Biochemist: Our starting design is an 82-residue minibinder against a SoxZ domain-containing sulphur oxidation protein from unclassified Nitrospirota.

Target: MAQVTAPTIILKSGYKKGNNVEVRVKVKYNSTTGLKFVDGKFLPADKPADYISKVEIFYGKELVSQFDLTAATSPNPLFRFRLTLDRAEPIKAVVTNNGGQKAETAQAVSF

Starting design: EKLKLVDIETEDEKDYENFLLTFKGKDEEVSVSVAALKDKDTGKLGLVGVPSVPNNPVKEEEPKVFENEEDVKKFFRKVYNV

The two are predicted to dock like this:
């Protein structure tokens, strides 16, 4: 099982209170599907499925977005979403792998 | 409100093809990355599942085989926009 590390939140500077902005979350994770694909058929892989299974986005204490993922989640996945920045509270991203390990990061929001 | 799939960007990787799916609603837009396994000998793509995204849940998916990238895109449009 790969080690879950803190995600990266990307939020461009220059936003103003009330702006609807794009937020990106990147996770460095060398995921595996648990399957191999040979001659047009799925076979069990040597390694079990190991992937980011959930991403939760908080703005302050409010859960504002959640991604429920499967073994098809790409390695080093990218998540993009929009958020209206109407208060000076942090954006927090919590990522969970399918083994239940978690990591998080927070990005301050100020005006 | 239910988000609709509005864009699919692709990136060809060594062992998989990446599909970046973008969903859009009235005031919301989200993107998520999905990998399709590549069969180097046949050129076929294998998709082991699809994610649920906010306000567009997908119930069940079985692994599926596709002849090419375009057929995978058609499948995503069918799954998320029905």
């Amino acid at each position: 099982m790969a080690q879950v590390t803190a995600p990266t939140i990307i939020l461009k500077s220059g936003y103003k209170k009330g702006n609807n902005v794009e937020v990106r979350v990147k996770v460095k994770y060398n995921s595996t599907t648990g399957l191999k694909f040979v001659d047009g058929k799925f076979l069990p892989a040597d390694k079990p499925a190991d992937y980011i299974s959930k991403v939760e986005i908080f703005y302050g204490k409010e859960l504002v977005s959640q991604f429920d993922l499967t073994a098809a989640t790409s390695p080093n996945p990218l998540f993009r979403f929009r958020l209206t920045l109407d208060r000076a509270e942090p954006i927090k991203a919590v990522v969970t792998n399918n083994g239940g390990q978690k990591a998080e990061t927070a990005q301050a929001v100020s005006f | 409100e239910k988000l609709k799939l509005v864009d699919i960007e692709t990136e060809d990787e060594k062992d998989y093809e990446n599909f970046l799916l973008t969903f859009k609603g009235k005031d919301e837009e989200v993107s998520v990355s999905v990998a399709a396994l590549k069969d180097k000998d046949t050129g076929k793509l294998g998709l082991v599942g699809v994610p649920s995204v906010p306000n567009n849940p997908v119930k069940e998916e079985e692994p599926k085989v596709f002849e090419n990238e375009e057929d995978v895109k058609k499948f995503f449009r069918k799954v998320y926009n029905v």

How does it sit?

Structural biologist: Its third strand makes backbone hydrogen bonds with the target's Arg82, Arg80, Ser74 and Ala72. Binder Val30 and Val32 meet target Phe67, Phe79 and Phe81, while binder Leu37, Val48 and Val65 cover the patch around target Phe37 and Phe42. All structures and binding effects here are computed, not measured.

Biochemist: Each step mutates the best design so far and is compared with it. What about proline in place of Val32 and leucine in place of Ala35?

Structural biologist: The pair underperforms in silico. Pro32 trades target Phe79 for Phe67, and Leu35 reaches target Thr33 but loses Ser74. Proline lacks an amide hydrogen and may distort the strand here.

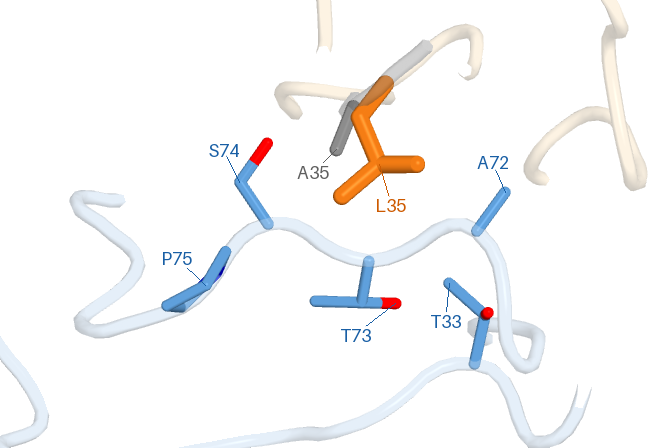
Leucine (orange) replaces Ala35 (gray) near target Thr33, Ala72 and Ser74 (blue). Only one of the repeated predictions is pictured each time, with dashes for its possible hydrogen bonds; the discussion ignores those that don't recur across predictions.

Biochemist: And those same mutations plus leucine in place of Val30?

Structural biologist: Binding is less likely, by the model. Leu30 keeps target Phe67 and Phe81, but Pro32 again misses Phe79, and binder Ser33 loses its backbone bond to target Ser74.

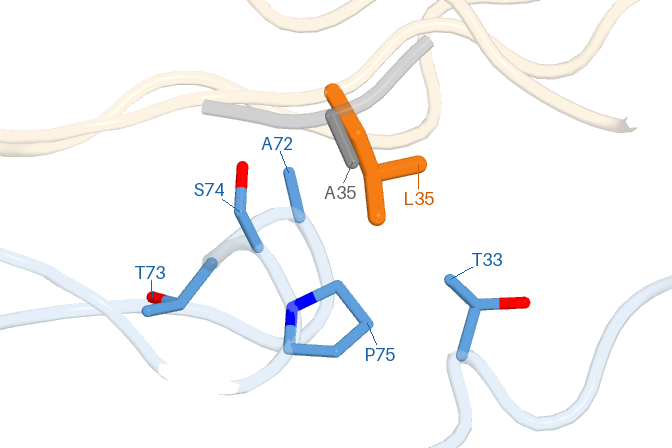
Leucine replaces Ala35 near target Thr33, Ala72 and Ser74.

Biochemist: Arginine in place of both Glu9 and Asn18, with isoleucine in place of Leu45?

Structural biologist: Predicted binding hardly changes. Arg9 gives up the salt bridge to target Arg80, but binder Glu29 forms one, and Arg18 adds bonds to the target backbone at Pro75 and Asn76. These may cancel out.

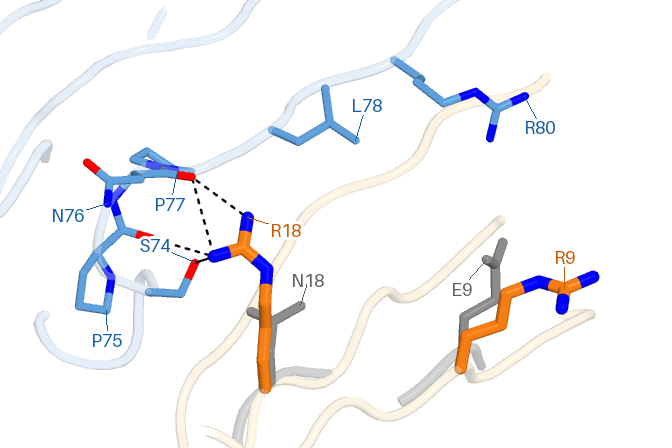
Arginines replace Asn18 and Glu9 near target Ser74, Asn76 and Arg80.

Biochemist: Tryptophan in place of Leu20 and aspartate in place of Ser31?

Structural biologist: They are computed to be unfavorable. Trp20 only grazes target Leu78. Asp31 gains a salt bridge with target Arg80, but binder Ser33 and Val34 lose backbone bonds to target Ser74, possibly a greater cost.

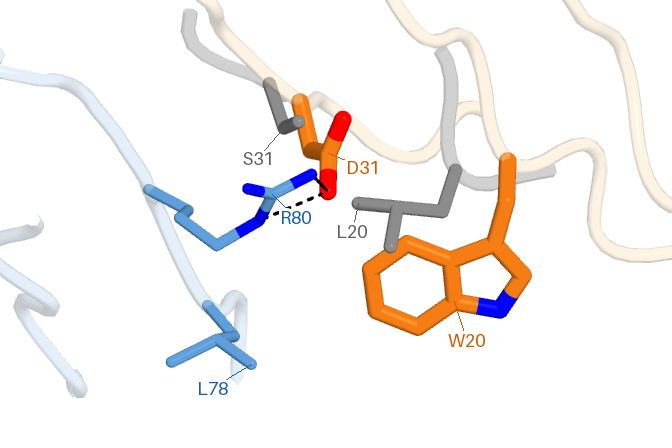
Aspartate replaces Ser31 and tryptophan replaces Leu20 near target Leu78 and Arg80.

Biochemist: Histidine in place of Tyr16 and aspartate in place of Glu29?

Structural biologist: This is predicted to impair binding. The smaller ring of His16 scarcely reaches target Pro75, and Asp29 loses the backbone pairing with target Arg82.

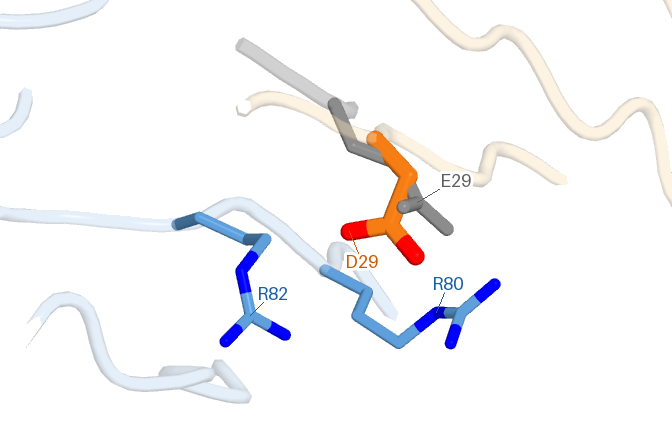
Aspartate replaces Glu29 near target Arg80 and Arg82.

Biochemist: Alanine in place of Ser31, proline in place of Ser33 and phenylalanine in place of Leu45?

Structural biologist: The trio outperforms in silico and becomes the best design so far. Pro33 exchanges a backbone bond to target Ser74 for contact with Pro77, Leu78 and Phe79, a nonpolar surface that plausibly suits its ring. Ala31 keeps only the backbone bonding and packing with target Arg80, and Phe45 stays peripheral. No mutation can be credited alone.

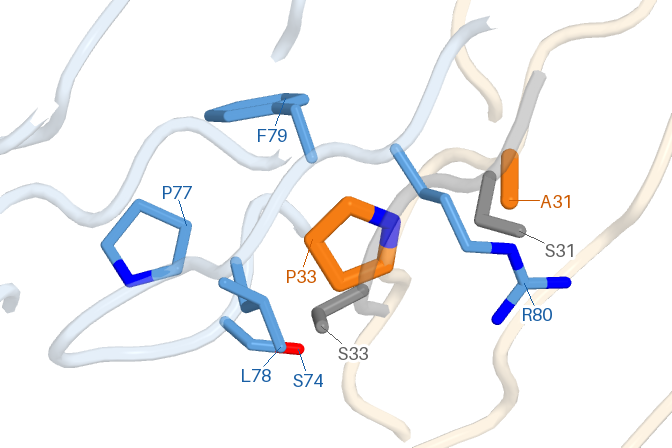
Proline replaces Ser33 and alanine replaces Ser31 near target Pro77, Phe79 and Arg80.

Biochemist: Aspartate in place of Thr22 and isoleucine in place of Pro63?

Structural biologist: Binding becomes far less likely, by the model, and the binder cannot be placed reliably. Thr22 was hydrogen-bonding to target Arg80 and Pro63 lay against target Phe42, but the cause is unclear.

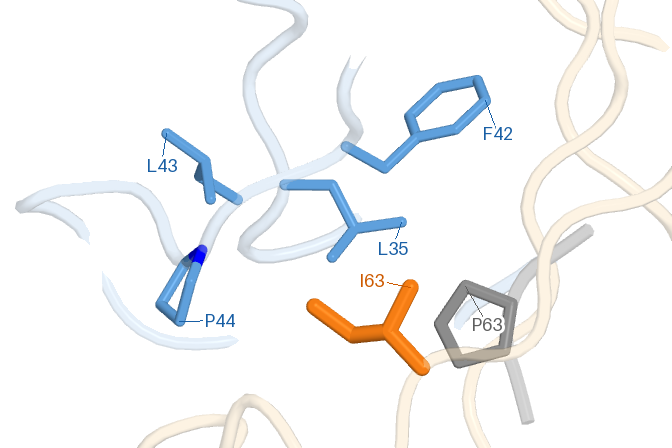
Isoleucine replaces Pro63 near target Leu35 and Phe42.

Biochemist: Leucine in place of Val50 and asparagine in place of Pro54?

Structural biologist: These are predicted to improve binding, and both are carried forward. Pro54 merely rested against target Gln66, whereas Asn54, which has an amide hydrogen to donate, pairs with its backbone. Binder Val53 also gains target Phe67, while Leu50 remains marginal. The loop may be better anchored.

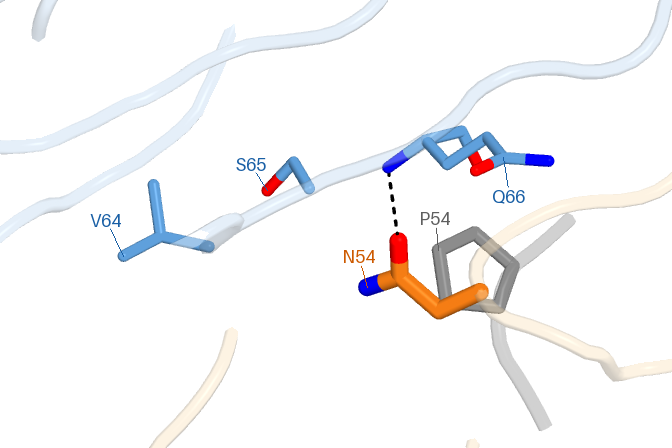
Asparagine replaces Pro54 beside target Ser65 and Gln66.

Biochemist: Glutamate in place of Lys38 and arginine in place of Ser52?

Structural biologist: The computed effect is neutral. Position 38 hardly meets the target either way. Arg52 keeps the backbone bond to target Asp68 and adds a salt bridge, perhaps too exposed to matter.

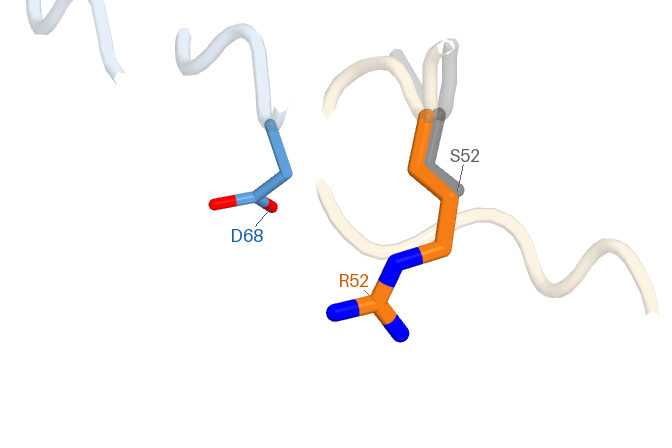
Arginine replaces Ser52 beside target Asp68.

Biochemist: Serine in place of Asn18, methionine in place of Ala31 and isoleucine in place of Phe45?

Structural biologist: That design underperforms in silico. The mutated positions keep their contacts, but binder Thr22 loses its bond to target Arg80, perhaps crowded by the longer Met31.

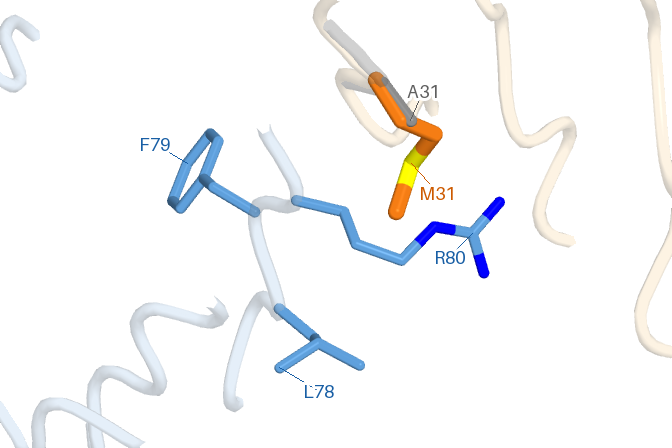
Methionine replaces Ala31 near target Leu78 and Arg80.

Biochemist: Methionine in place of Glu29, valine in place of Leu37 and glutamate in place of Lys44?

Structural biologist: They are computed to be strongly unfavorable. Met29 still pairs with target Arg82, though without a complementary charge, and Val37 and Glu44 still touch target Phe37. Binder Val65 loses target Phe42 and binder Thr22 loses target Arg80, but the contacts explain little of so large a drop.

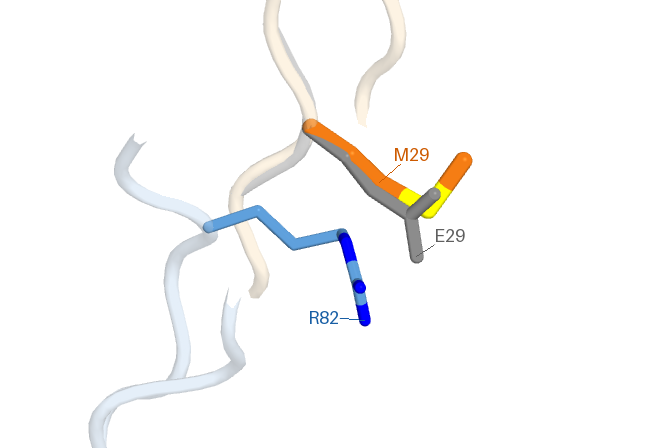
Methionine replaces Glu29 beside target Arg82.

Biochemist: Leucine in place of Val30, tyrosine in place of Ala31 and tryptophan in place of Val48?

Structural biologist: The model makes binding much less likely. Val48 nestled among target Leu35, Phe42, Ala71 and Ala72, but Trp48 loses Phe42 and Ala72. Near Tyr31, binder Glu9 and Thr22 release target Arg80. Both rings may be too bulky.

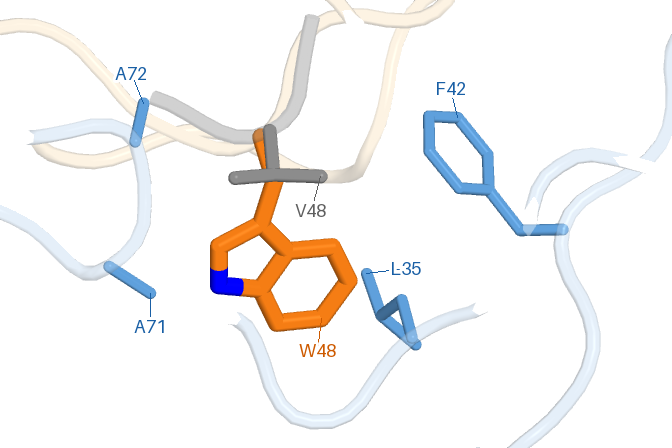
Tryptophan replaces Val48 near target Leu35, Phe42, Ala71 and Ala72.

Biochemist: Glycine in place of Ala31, asparagine in place of Ala35 and alanine in place of Leu37?

Structural biologist: They are predicted to impair binding severely. Gly31 has no side chain to lay against target Arg80, Asn35 trades packing with target Ser74 for a bond to Ala72, and Ala37 offers target Phe37 less surface. Lost nonpolar contact is a plausible cause.

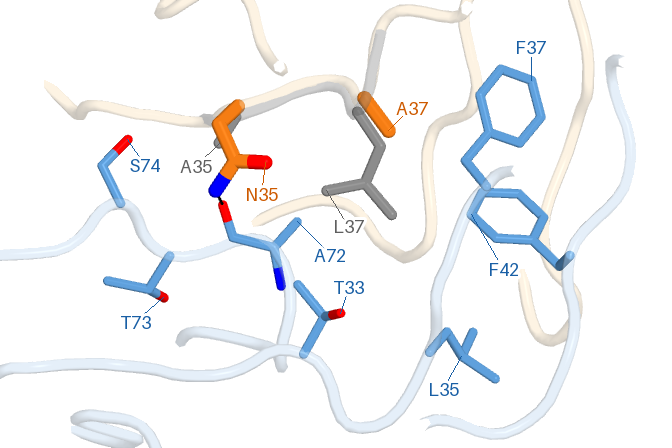
Asparagine replaces Ala35 and alanine replaces Leu37 near target Phe37 and Ala72.

Biochemist: Alanine in place of Tyr16 and arginine in place of Lys44?

Structural biologist: The result underperforms in silico. Arg44 keeps target Phe37, but Ala16 cannot reach target Pro75. As with histidine, this suggests the tyrosine ring matters.

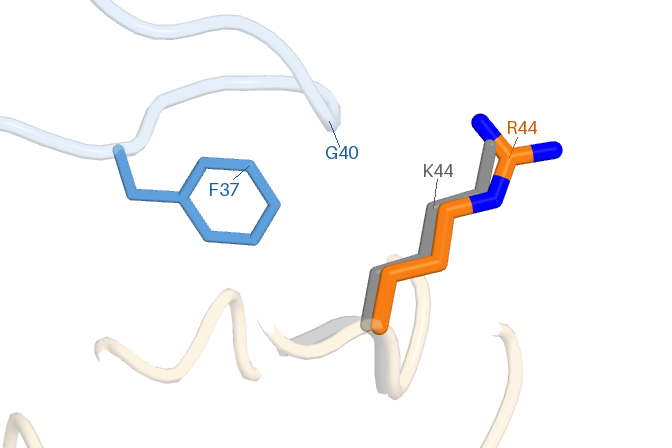
Arginine replaces Lys44 near target Phe37 and Gly40.

Biochemist: Aspartate in place of Thr22, valine in place of Pro33 and leucine in place of Val34?

Structural biologist: The set is computed to be highly unfavorable, with no dependable binding arrangement. It removes the proline that met target Pro77 and Phe79, though Asp22, common to both such collapses so far, is also suspect.

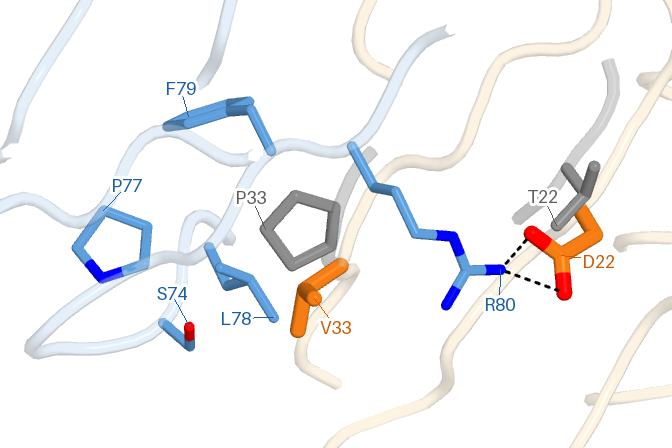
Valine replaces Pro33 and aspartate replaces Thr22 near target Pro77, Phe79 and Arg80.

Biochemist: Aspartate in place of Ala31 and asparagine in place of Gly46?

Structural biologist: Predicted binding suffers greatly, and the binder's position is uncertain. Asp31 previously allowed a complex, so a side chain at Gly46, close to target Phe37 and Phe42, may be the larger problem.

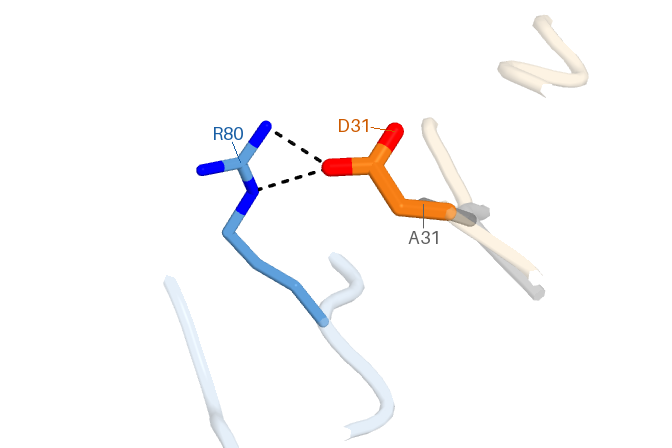
Aspartate replaces Ala31 near target Arg80.

Biochemist: Leucine in place of Phe45 and isoleucine in place of Gly49?

Structural biologist: This variant is less likely to bind, by the model. Leu45 stays peripheral. Ile49 gains target Thr70, but binder Val53 loses target Phe67 and Asn54 its backbone pairing with Gln66, suggesting that the added bulk shifts the loop.

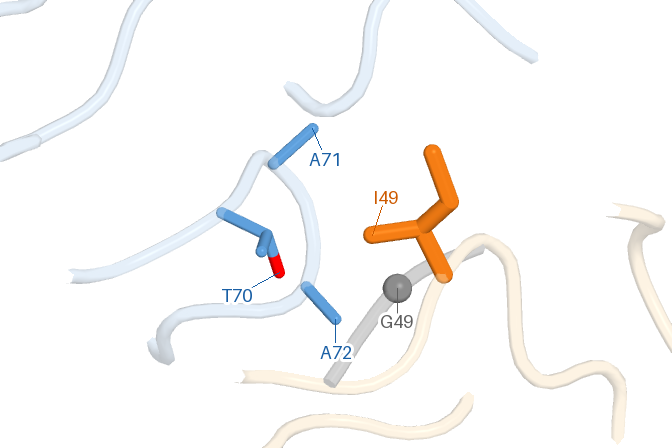
Isoleucine replaces Gly49 near target Thr70 and Ala72.

Biochemist: Leucine in place of both Val30 and Ala35, with serine in place of Ala31?

Structural biologist: The combination outperforms in silico and is now the best design so far. Leu30 keeps target Phe67 and Phe81, Ser31 restores its hydrogen bond to target Arg80, and Leu35 trades target Ser74 for packing against Thr33 and Ala72. Both leucines appeared earlier alongside Pro32, which points to that proline as the likely liability.

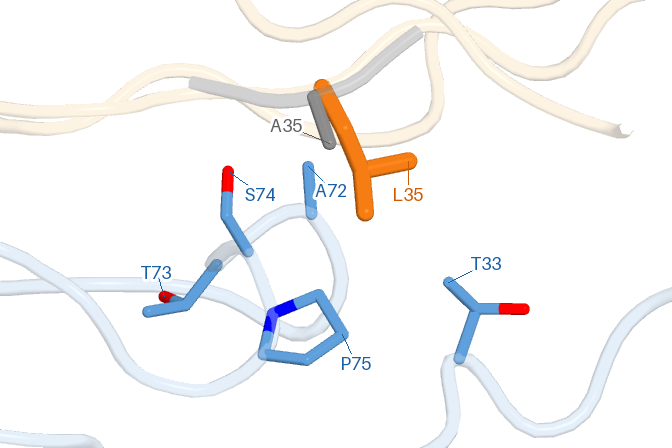
Leucine replaces Ala35 near target Thr33 and Ala72.

Biochemist: Lysine in place of Asp41 and glutamate in place of Pro63?

Structural biologist: Computed binding is essentially unchanged, so neither is kept. Lys41 gains a salt bridge with target Asp39, and Glu63 touches target Phe42 as proline did.

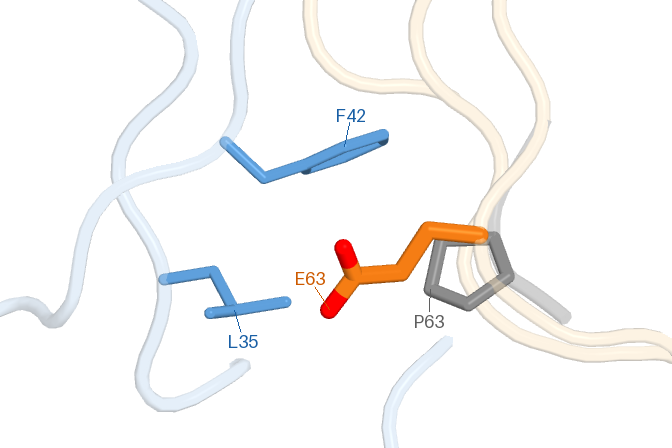
Glutamate replaces Pro63 near target Leu35 and Phe42.

Biochemist: Which design is best overall?

Structural biologist: The one carrying Leu30, Pro33, Leu35, Phe45, Leu50 and Asn54. It far outperforms the start in silico, with a confidently predicted interface.

Final design: EKLKLVDIETEDEKDYENFLLTFKGKDEELSVPVLALKDKDTGKFGLVGLPSVNNNPVKEEEPKVFENEEDVKKFFRKVYNV

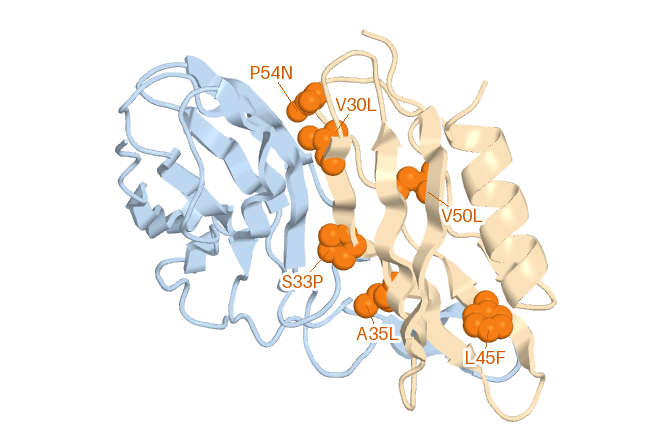
The final complex shows the target in pale blue and the binder in pale orange, with changed side chains as orange spheres.

Biochemist: What does this target want from a binder?

Structural biologist: The predictions favor backbone pairing with the target's Arg80, Arg82 and Ala72, plus a loop bonded to its Gln66 and Asp68 through binder Asn54 and Ser52. They favor aliphatic side chains at binder positions 30 and 32 against target Phe67, Phe79 and Phe81, proline at 33 against Pro77, and leucine at 35 against Thr33. Binder Leu37 and Val48 suit the patch around target Phe37 and Phe42, Tyr16 suits target Pro75, and position 31 seems best as serine or alanine.

Since mutations came in groups, the cautions are inferences: avoid proline at binder position 32, aspartate at 22, tryptophan at 48, shrinking Leu37, and replacing Gly46 or Gly49. Extra salt bridges bring no evident predicted gain.